# Minibinder mutations against an iron-only hydrogenase system regulator

An arginine on a β-strand marks the binding site on this target, a bacterial iron-only hydrogenase system regulator. A 93-residue minibinder lays its first strand alongside the target's and reaches a loop toward a neighboring helix. All structures and binding outcomes here are computed predictions, not measurements.

Target sequence: MNRRIGVIGIVIEEPRLVSEKVNAIISQHGDIVLGRMGIPRPEYQVGVVSLIIEGTTDEIGSLTGRLGNIPGVTVKSALTTKTLQKEQDHD

Starting binder: QELKALVWVTFKVKKSDDDDDEAVKLAKALLKLLKGSKPEAKKVAKRIDPGSNAPVKEDAPSLLIPLSDKLAVFVQVDEDPDTYDVTIALLKL

Computed backbone of the complex, before any changes:
Amino acid sequence: MNRRIGVIGIVIEEPRLVSEKVNAIISQHGDIVLGRMGIPRPEYQVGVVSLIIEGTTDEIGSLTGRLGNIPGVTVKSALTTKTLQKEQDHD
Amino acid sequence: QELKALVWVTFKVKKSDDDDDEAVKLAKALLKLLKGSKPEAKKVAKRIDPGSNAPVKEDAPSLLIPLSDKLAVFVQVDEDPDTYDVTIALLKL
Repeated sequence: MNRRIGVIGIVIEEPRLVSEKVNAIISQHGDIVLGRMGIPRPEYQVGVVSLIIEGTTDEIGSLTGRLGNIPGVTVKSALTTKTLQKEQDHD
Repeated sequence: QELKALVWVTFKVKKSDDDDDEAVKLAKALLKLLKGSKPEAKKVAKRIDPGSNAPVKEDAPSLLIPLSDKLAVFVQVDEDPDTYDVTIALLKL
């Protein structure tokens, strides 16, 4: 498994209009999301969400691509440059 | 009567068979505490502004901790088959 770990930054314009779709997409990728944080800025009609993620390049690309297809949603990522493999001490 | 979330965080604690896993022990204890909480806390999840994008569940065990007449901390644990999903939010009342 070629896994990467990192963060995904998400800026959401007019978040009341798209929040259900954004949350649904993130939930569909829940297996790669280790944590989330959000700071709403309703005075600017903007939401800011950060995800801590661990997953394959394909899984991460699916998440960022689907989020980025939503009008008004900007997605940027910072990921490890090497793919990771879990060290497994099992039989 | 919509509540604003000033900040929220959600993180996962992966379940394990290791009874000595401290994170699992703490998540289980938190969940047990929250299951004894009053029904008013469950109503809070429904009132949080959906534009906050906070991933709260209306039916998950929750606790509301007032800090003042204007601020509260909301804590929720949603149990999935493989994880405990812990949410903490600072809410403006």

That arginine is target R36. Binder W8, T10 and K12 pair backbone to backbone with target G38, R36 and L34, respectively. Binder P55 rests against R36, while binder E2 and D49 form salt bridges with target R16. Every mutation is in the binder, and each variant is compared with the parent sequence, the best design at that point.

## A5V/W8Y/S62G

The A5V/W8Y/S62G form of the binder is predicted to grip the target more tightly. On the first strand, Y8 keeps the tryptophan's packing against target R36, M37 and G38, gives up target V49 and adds a hydrogen bond to R36. V5 settles against target P40, which alanine only grazes, and binder N53 gains a backbone hydrogen bond to R36. Position 62, on the second strand, makes no lasting target contact. No single mutation can take the credit, and all three enter the parent sequence.

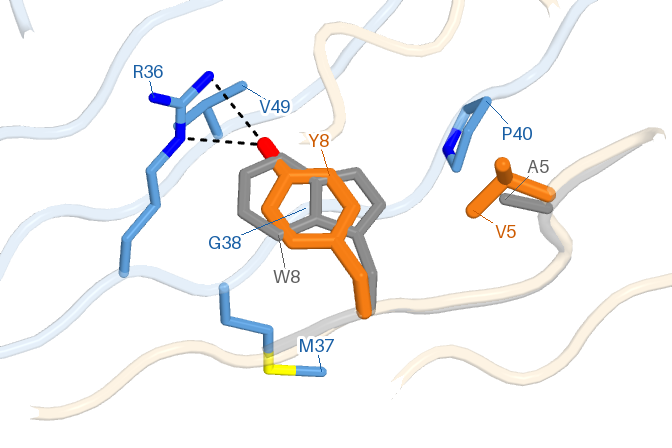
W8Y and A5V near target R36, M37, G38, P40 and V49, with old side chains gray, new ones orange and target residues blue. Only one of the repeated predictions is pictured each time, with dashes for its possible hydrogen bonds; a bond that most other predictions lack is treated as absent in the text.

## A27V/N53V

With A27V/N53V, predicted binding comes out stronger than for the parent sequence. In the loop, N53 touches target S19 and hydrogen-bonds to its backbone. Valine trades that bond for wider packing against target I12, S19 and V22, keeping the backbone bond to R36. This largely nonpolar patch plausibly suits valine, although V27, off the interface in the first helix, may contribute. Both are carried forward.

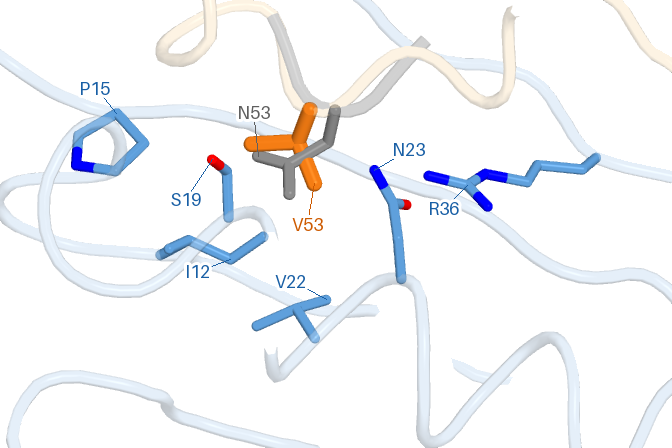
N53V among target I12, P15, S19, V22, N23 and R36.

## Y8N/T10S/F11E

Swapped into the parent sequence, Y8N/T10S/F11E severely impairs predicted binding. No reliable complex emerges, so the new contacts are unknown. The first strand loses the ring that covers target R36 through G38 and gains a charge at position 11, and all three replacements are poorer strand formers. Any of these could be responsible.

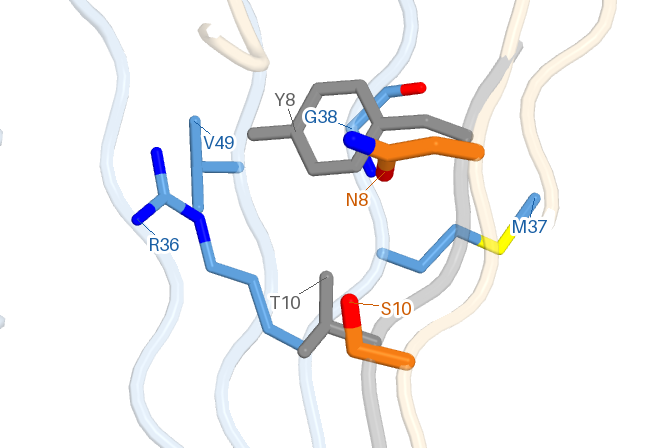
Y8N and T10S overlaid on the parent pose, beside target R36, M37, G38 and V49.

## S52L

Modelled binding under S52L is greatly impaired. Leucine lies against target P40 just as serine does, but two hydrogen bonds disappear elsewhere: binder K12 to the target G30 backbone, and the binder P50 backbone to target S19. The bulkier loop residue may shift how the binder sits.

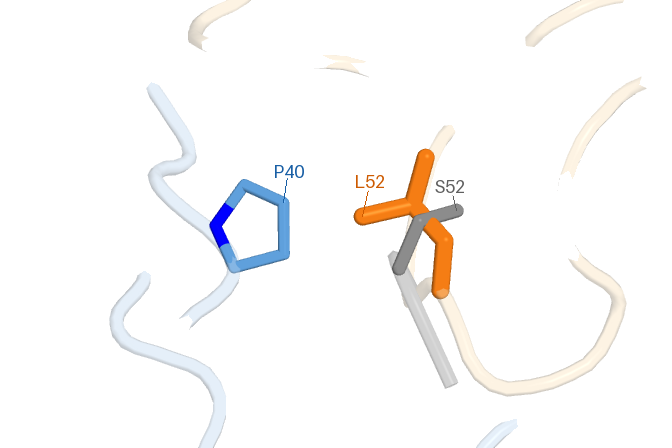
S52L next to target P40.

## L6R/Y8H

The predicted interaction of the L6R/Y8H variant loses much of the parent sequence's strength. H8 retains backbone pairing and packing with target G38, but loses the hydrogen bond to R36 and the packing on R36 and M37. Binder V5 also leaves target P40, while position 6 only skims I39 and P40 either way. The smaller ring is a likely cause, though the new arginine may share the blame.

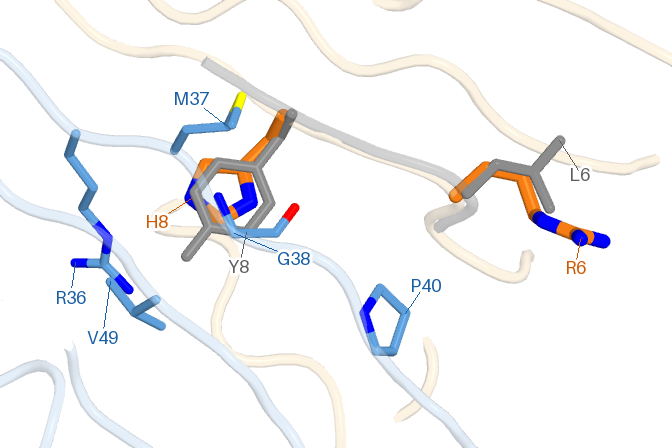
Y8H and L6R with target R36, M37, G38, P40 and V49.

## V7G

The V7G form is expected to hold the target far less tightly. V7 sits on the first strand against target M37 and I39, and with glycine the binder has no dependable placement. Removing the side chain probably costs both hydrophobic contact and strand rigidity.

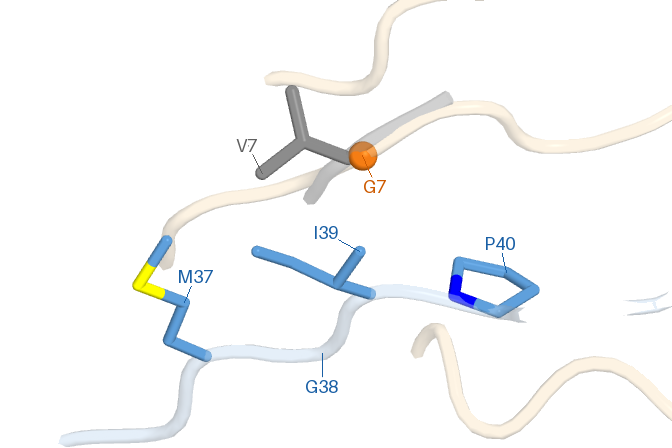
V7G overlaid on the parent pose, with target M37, G38, I39 and P40.

## T10D

With T10D, computed binding comes out about equal to that of the parent sequence. Both residues pair with target R36 through the backbone, which may explain the tolerance. Aspartate forms no salt bridge with the arginine despite its charge, and T10 stays.

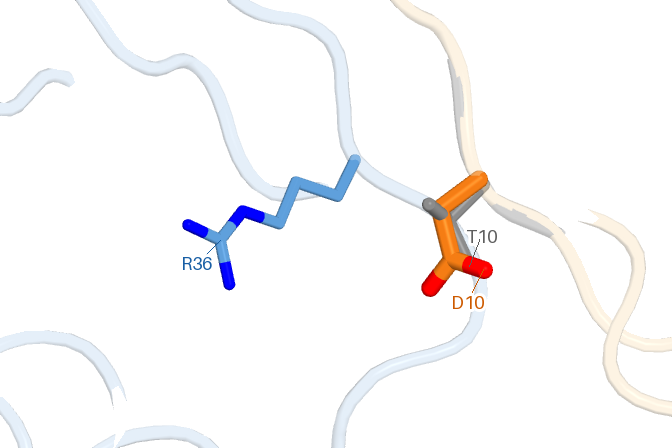
T10D beside target R36.

## P55F

Introduced into the parent sequence, P55F sharply weakens modelled binding. The loop proline leans on target R36, whereas the phenylalanine variant finds no convincing bound position. The large ring may not fit, or the loop may depend on proline's constrained backbone.

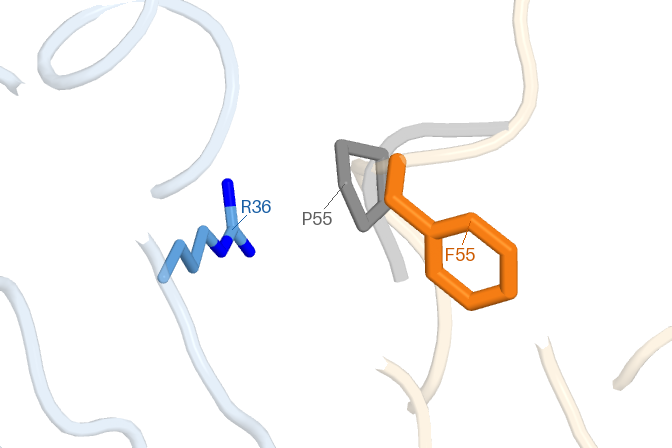
P55F overlaid on the parent pose, beside target R36.

## E2Y/D49E

Predicted binding under E2Y/D49E is much reduced. Both original loop residues form salt bridges with target R16. Tyrosine removes one negative charge, and glutamate extends the other by a carbon. Disrupted charge pairing is a reasonable inference, but the complex is too uncertain to confirm it.

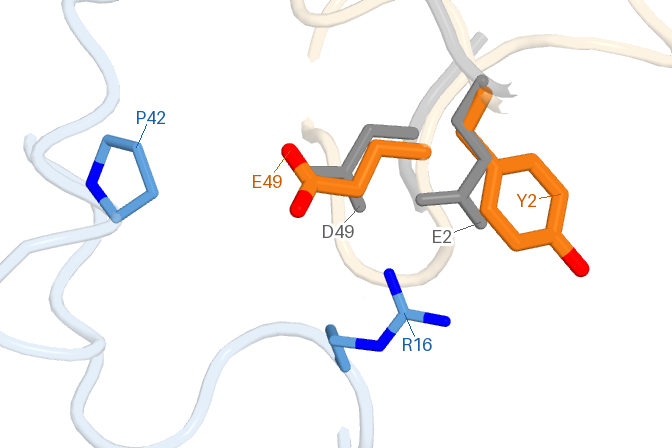
E2Y and D49E overlaid on the parent pose, near target R16 and P42.

## A54L/P55L

The modelled interaction of the A54L/P55L variant falls far short of the parent sequence's. Beforehand, the A54 backbone hydrogen-bonds to target N23 and P55 contacts target R36. Afterward, no trustworthy arrangement remains. This fits a need for proline at 55, although leucine at 54 could also disturb the loop.

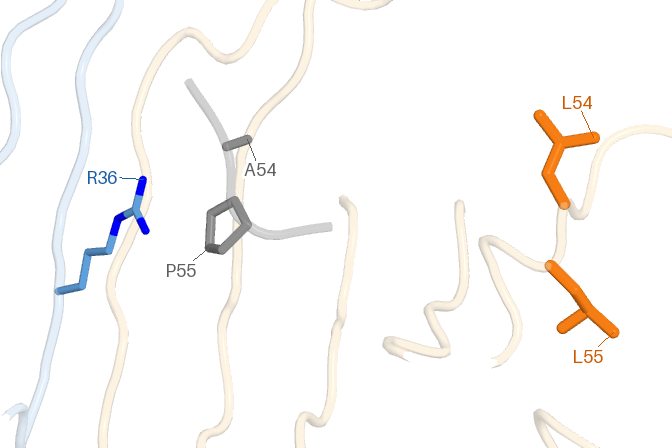
A54L and P55L overlaid on the parent pose, with target R36.

## A54P

The A54P form is predicted to grip the target much less tightly. Its backbone hydrogen bond to target N23 survives, and binder P50 even gains contact with target R16. The contacts do not explain the loss, though a second proline next to P55 might strain the loop.

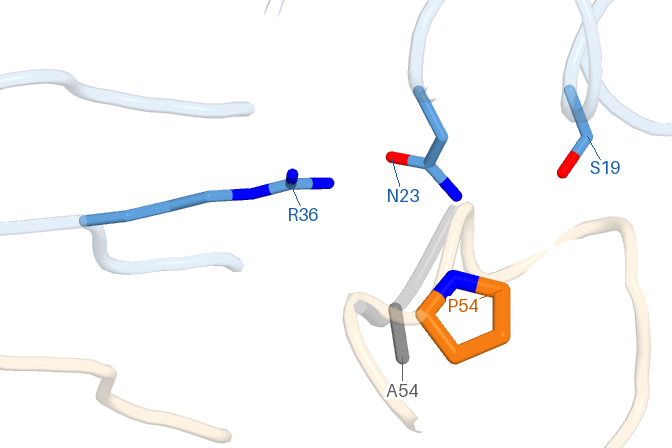
A54P with target S19, N23 and R36.

## V5M

With V5M, computed binding comes out stronger than for the parent sequence. This first-strand position packs against target P40 before and after, so no new partner accounts for the gain. The longer, flexible methionine may fit the proline ring more closely. M5 is carried forward.

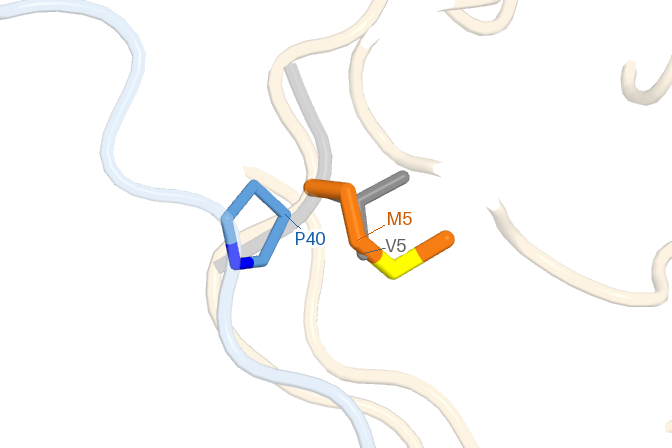
V5M beside target P40.

## P55W

Placed in the parent sequence, P55W heavily impairs predicted binding. Proline's contact with target R36 gives way to a complex with no well-defined geometry. As with phenylalanine, excess bulk or a loosened loop could be the reason.

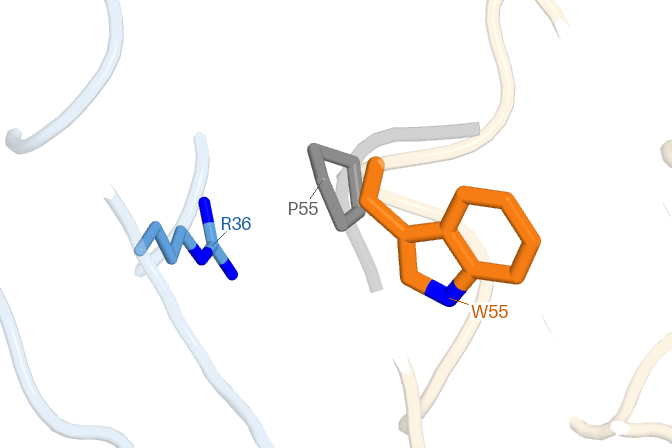
P55W overlaid on the parent pose, next to target R36.

## V44A/L63F

Expected binding under V44A/L63F is far poorer. Neither V44 in the second helix nor L63 in the second strand steadily touches the target, yet the variant cannot be placed reliably. Shrinking one hydrophobic residue and enlarging another may upset the binder's own fold.

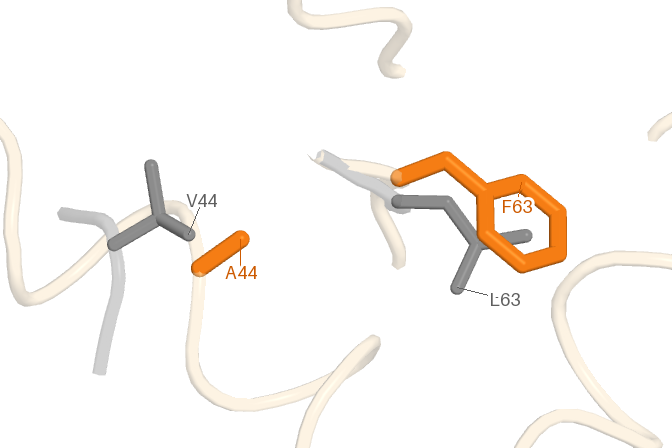
L63F and V44A overlaid on the parent pose, with no target residue close enough to draw.

## Y8W/V53H

The predicted interaction of the Y8W/V53H variant loses a great deal of strength. W8 regains target V49 but forfeits the hydrogen bond to R36. H53 adds target P15 to its contacts and drops its backbone bond to R36. The loop also loses the bonds from binder P50 and A54 to target S19 and N23. New contacts from binder K12 to target V33 and binder D49 to target R16 apparently fail to compensate.

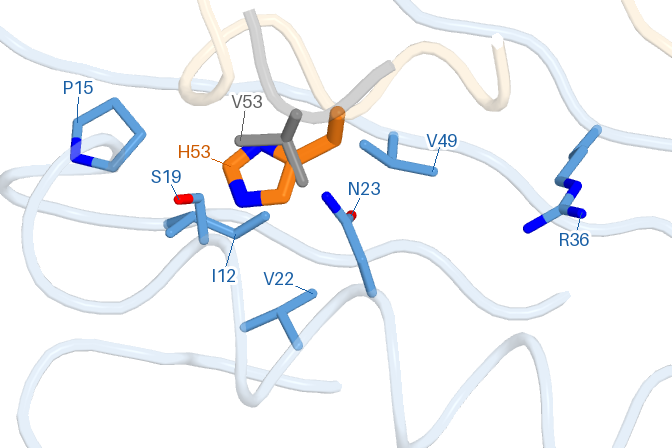
V53H among target I12, P15, S19, V22, N23, R36 and V49.

## T10S/P55Y

The T10S/P55Y form is modelled as holding the target far more loosely. The original residues both meet target R36, T10 by backbone pairing and P55 by packing, and the variant yields no credible complex. Since position 10 tolerates aspartate and other aromatics at 55 fare badly, P55Y is the likelier cause.

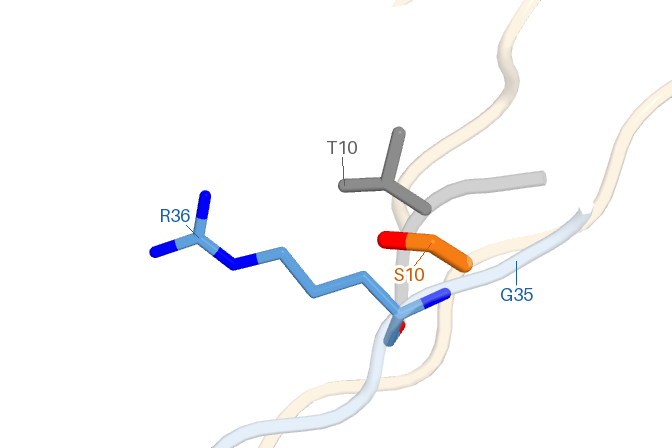
T10S overlaid on the parent pose, with target G35 and R36.

## V7G/F11I

With V7G/F11I, predicted binding comes out far weaker than for the parent sequence. Where valine presses against target M37 and I39, glycine merely brushes G38, I39 and P40. Position 11 stays in marginal contact with target L34 and G35, and binder K12 exchanges its hydrogen bond to target G30 for packing. The result agrees with that of V7G alone.

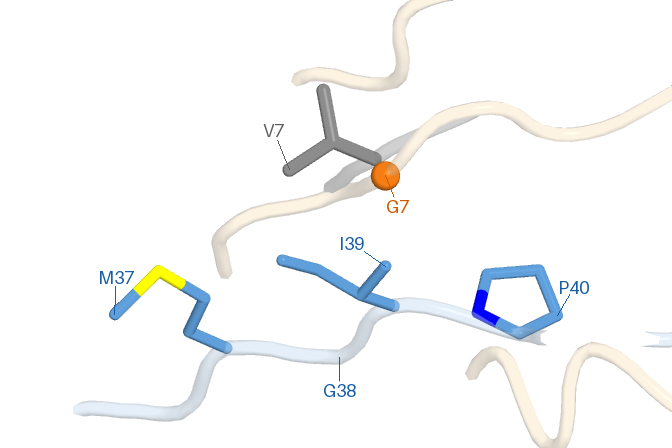
V7G with target M37, G38, I39 and P40.

## V53M

Swapped into the parent sequence, V53M weakens computed binding. Methionine keeps valine's contacts and also reaches target P15 and V49, but neighboring binder A54 loses its backbone hydrogen bond to target N23. The larger side chain may displace the loop, costing more than the added packing returns.

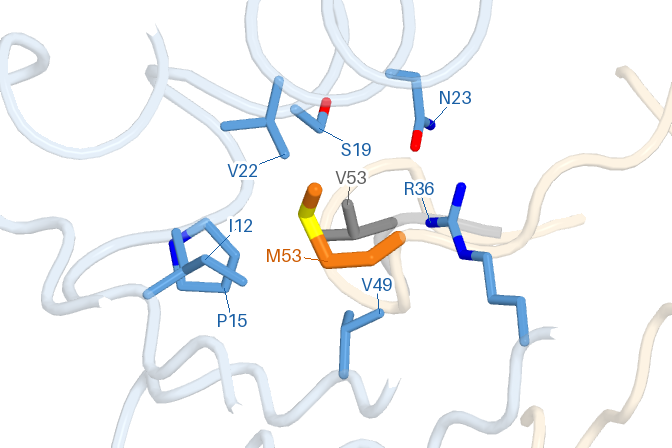
V53M among target I12, P15, S19, V22, N23, R36 and V49.

## The resulting design and the target's preferences

The best design carries A5M/W8Y/A27V/N53V/S62G. It is predicted to bind far better than the starting binder, with a confidently modelled interface.

Final binder: QELKMLVYVTFKVKKSDDDDDEAVKLVKALLKLLKGSKPEAKKVAKRIDPGSVAPVKEDAPGLLIPLSDKLAVFVQVDEDPDTYDVTIALLKL

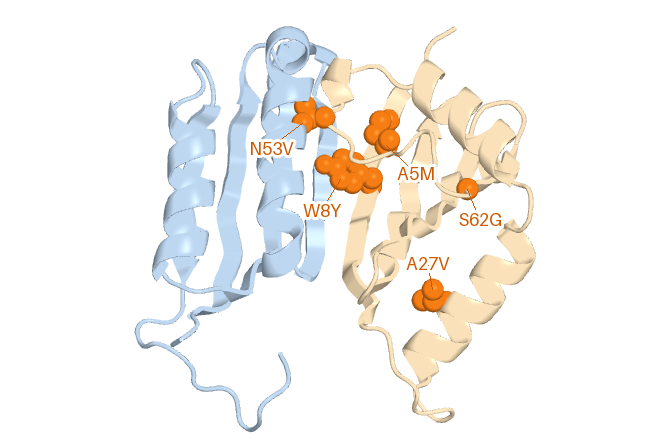
The whole final complex, with the target pale blue, the binder pale orange and side chains that differ from the start as orange spheres.

The predictions favor a binder strand that pairs with target L34, R36 and G38 through positions 12, 10 and 8. Along it, they favor methionine at 5 against target P40, valine at 7 against M37 and I39, and tyrosine at 8, which both packs against and hydrogen-bonds to R36. Binder V9 adds contact with target M37, and position 10 accepts threonine or aspartate.

In the binder's loops, the predictions favor a small residue at 52, a compact hydrophobic one at 53 facing target I12 and V22, alanine at 54, proline at 55, and the acidic pair E2 and D49 beside target R16. They argue against glycine in the pairing strand, proline at 54 and bulk at 52, 53 or 55, especially where extra packing comes at the expense of the loop's backbone hydrogen bonds.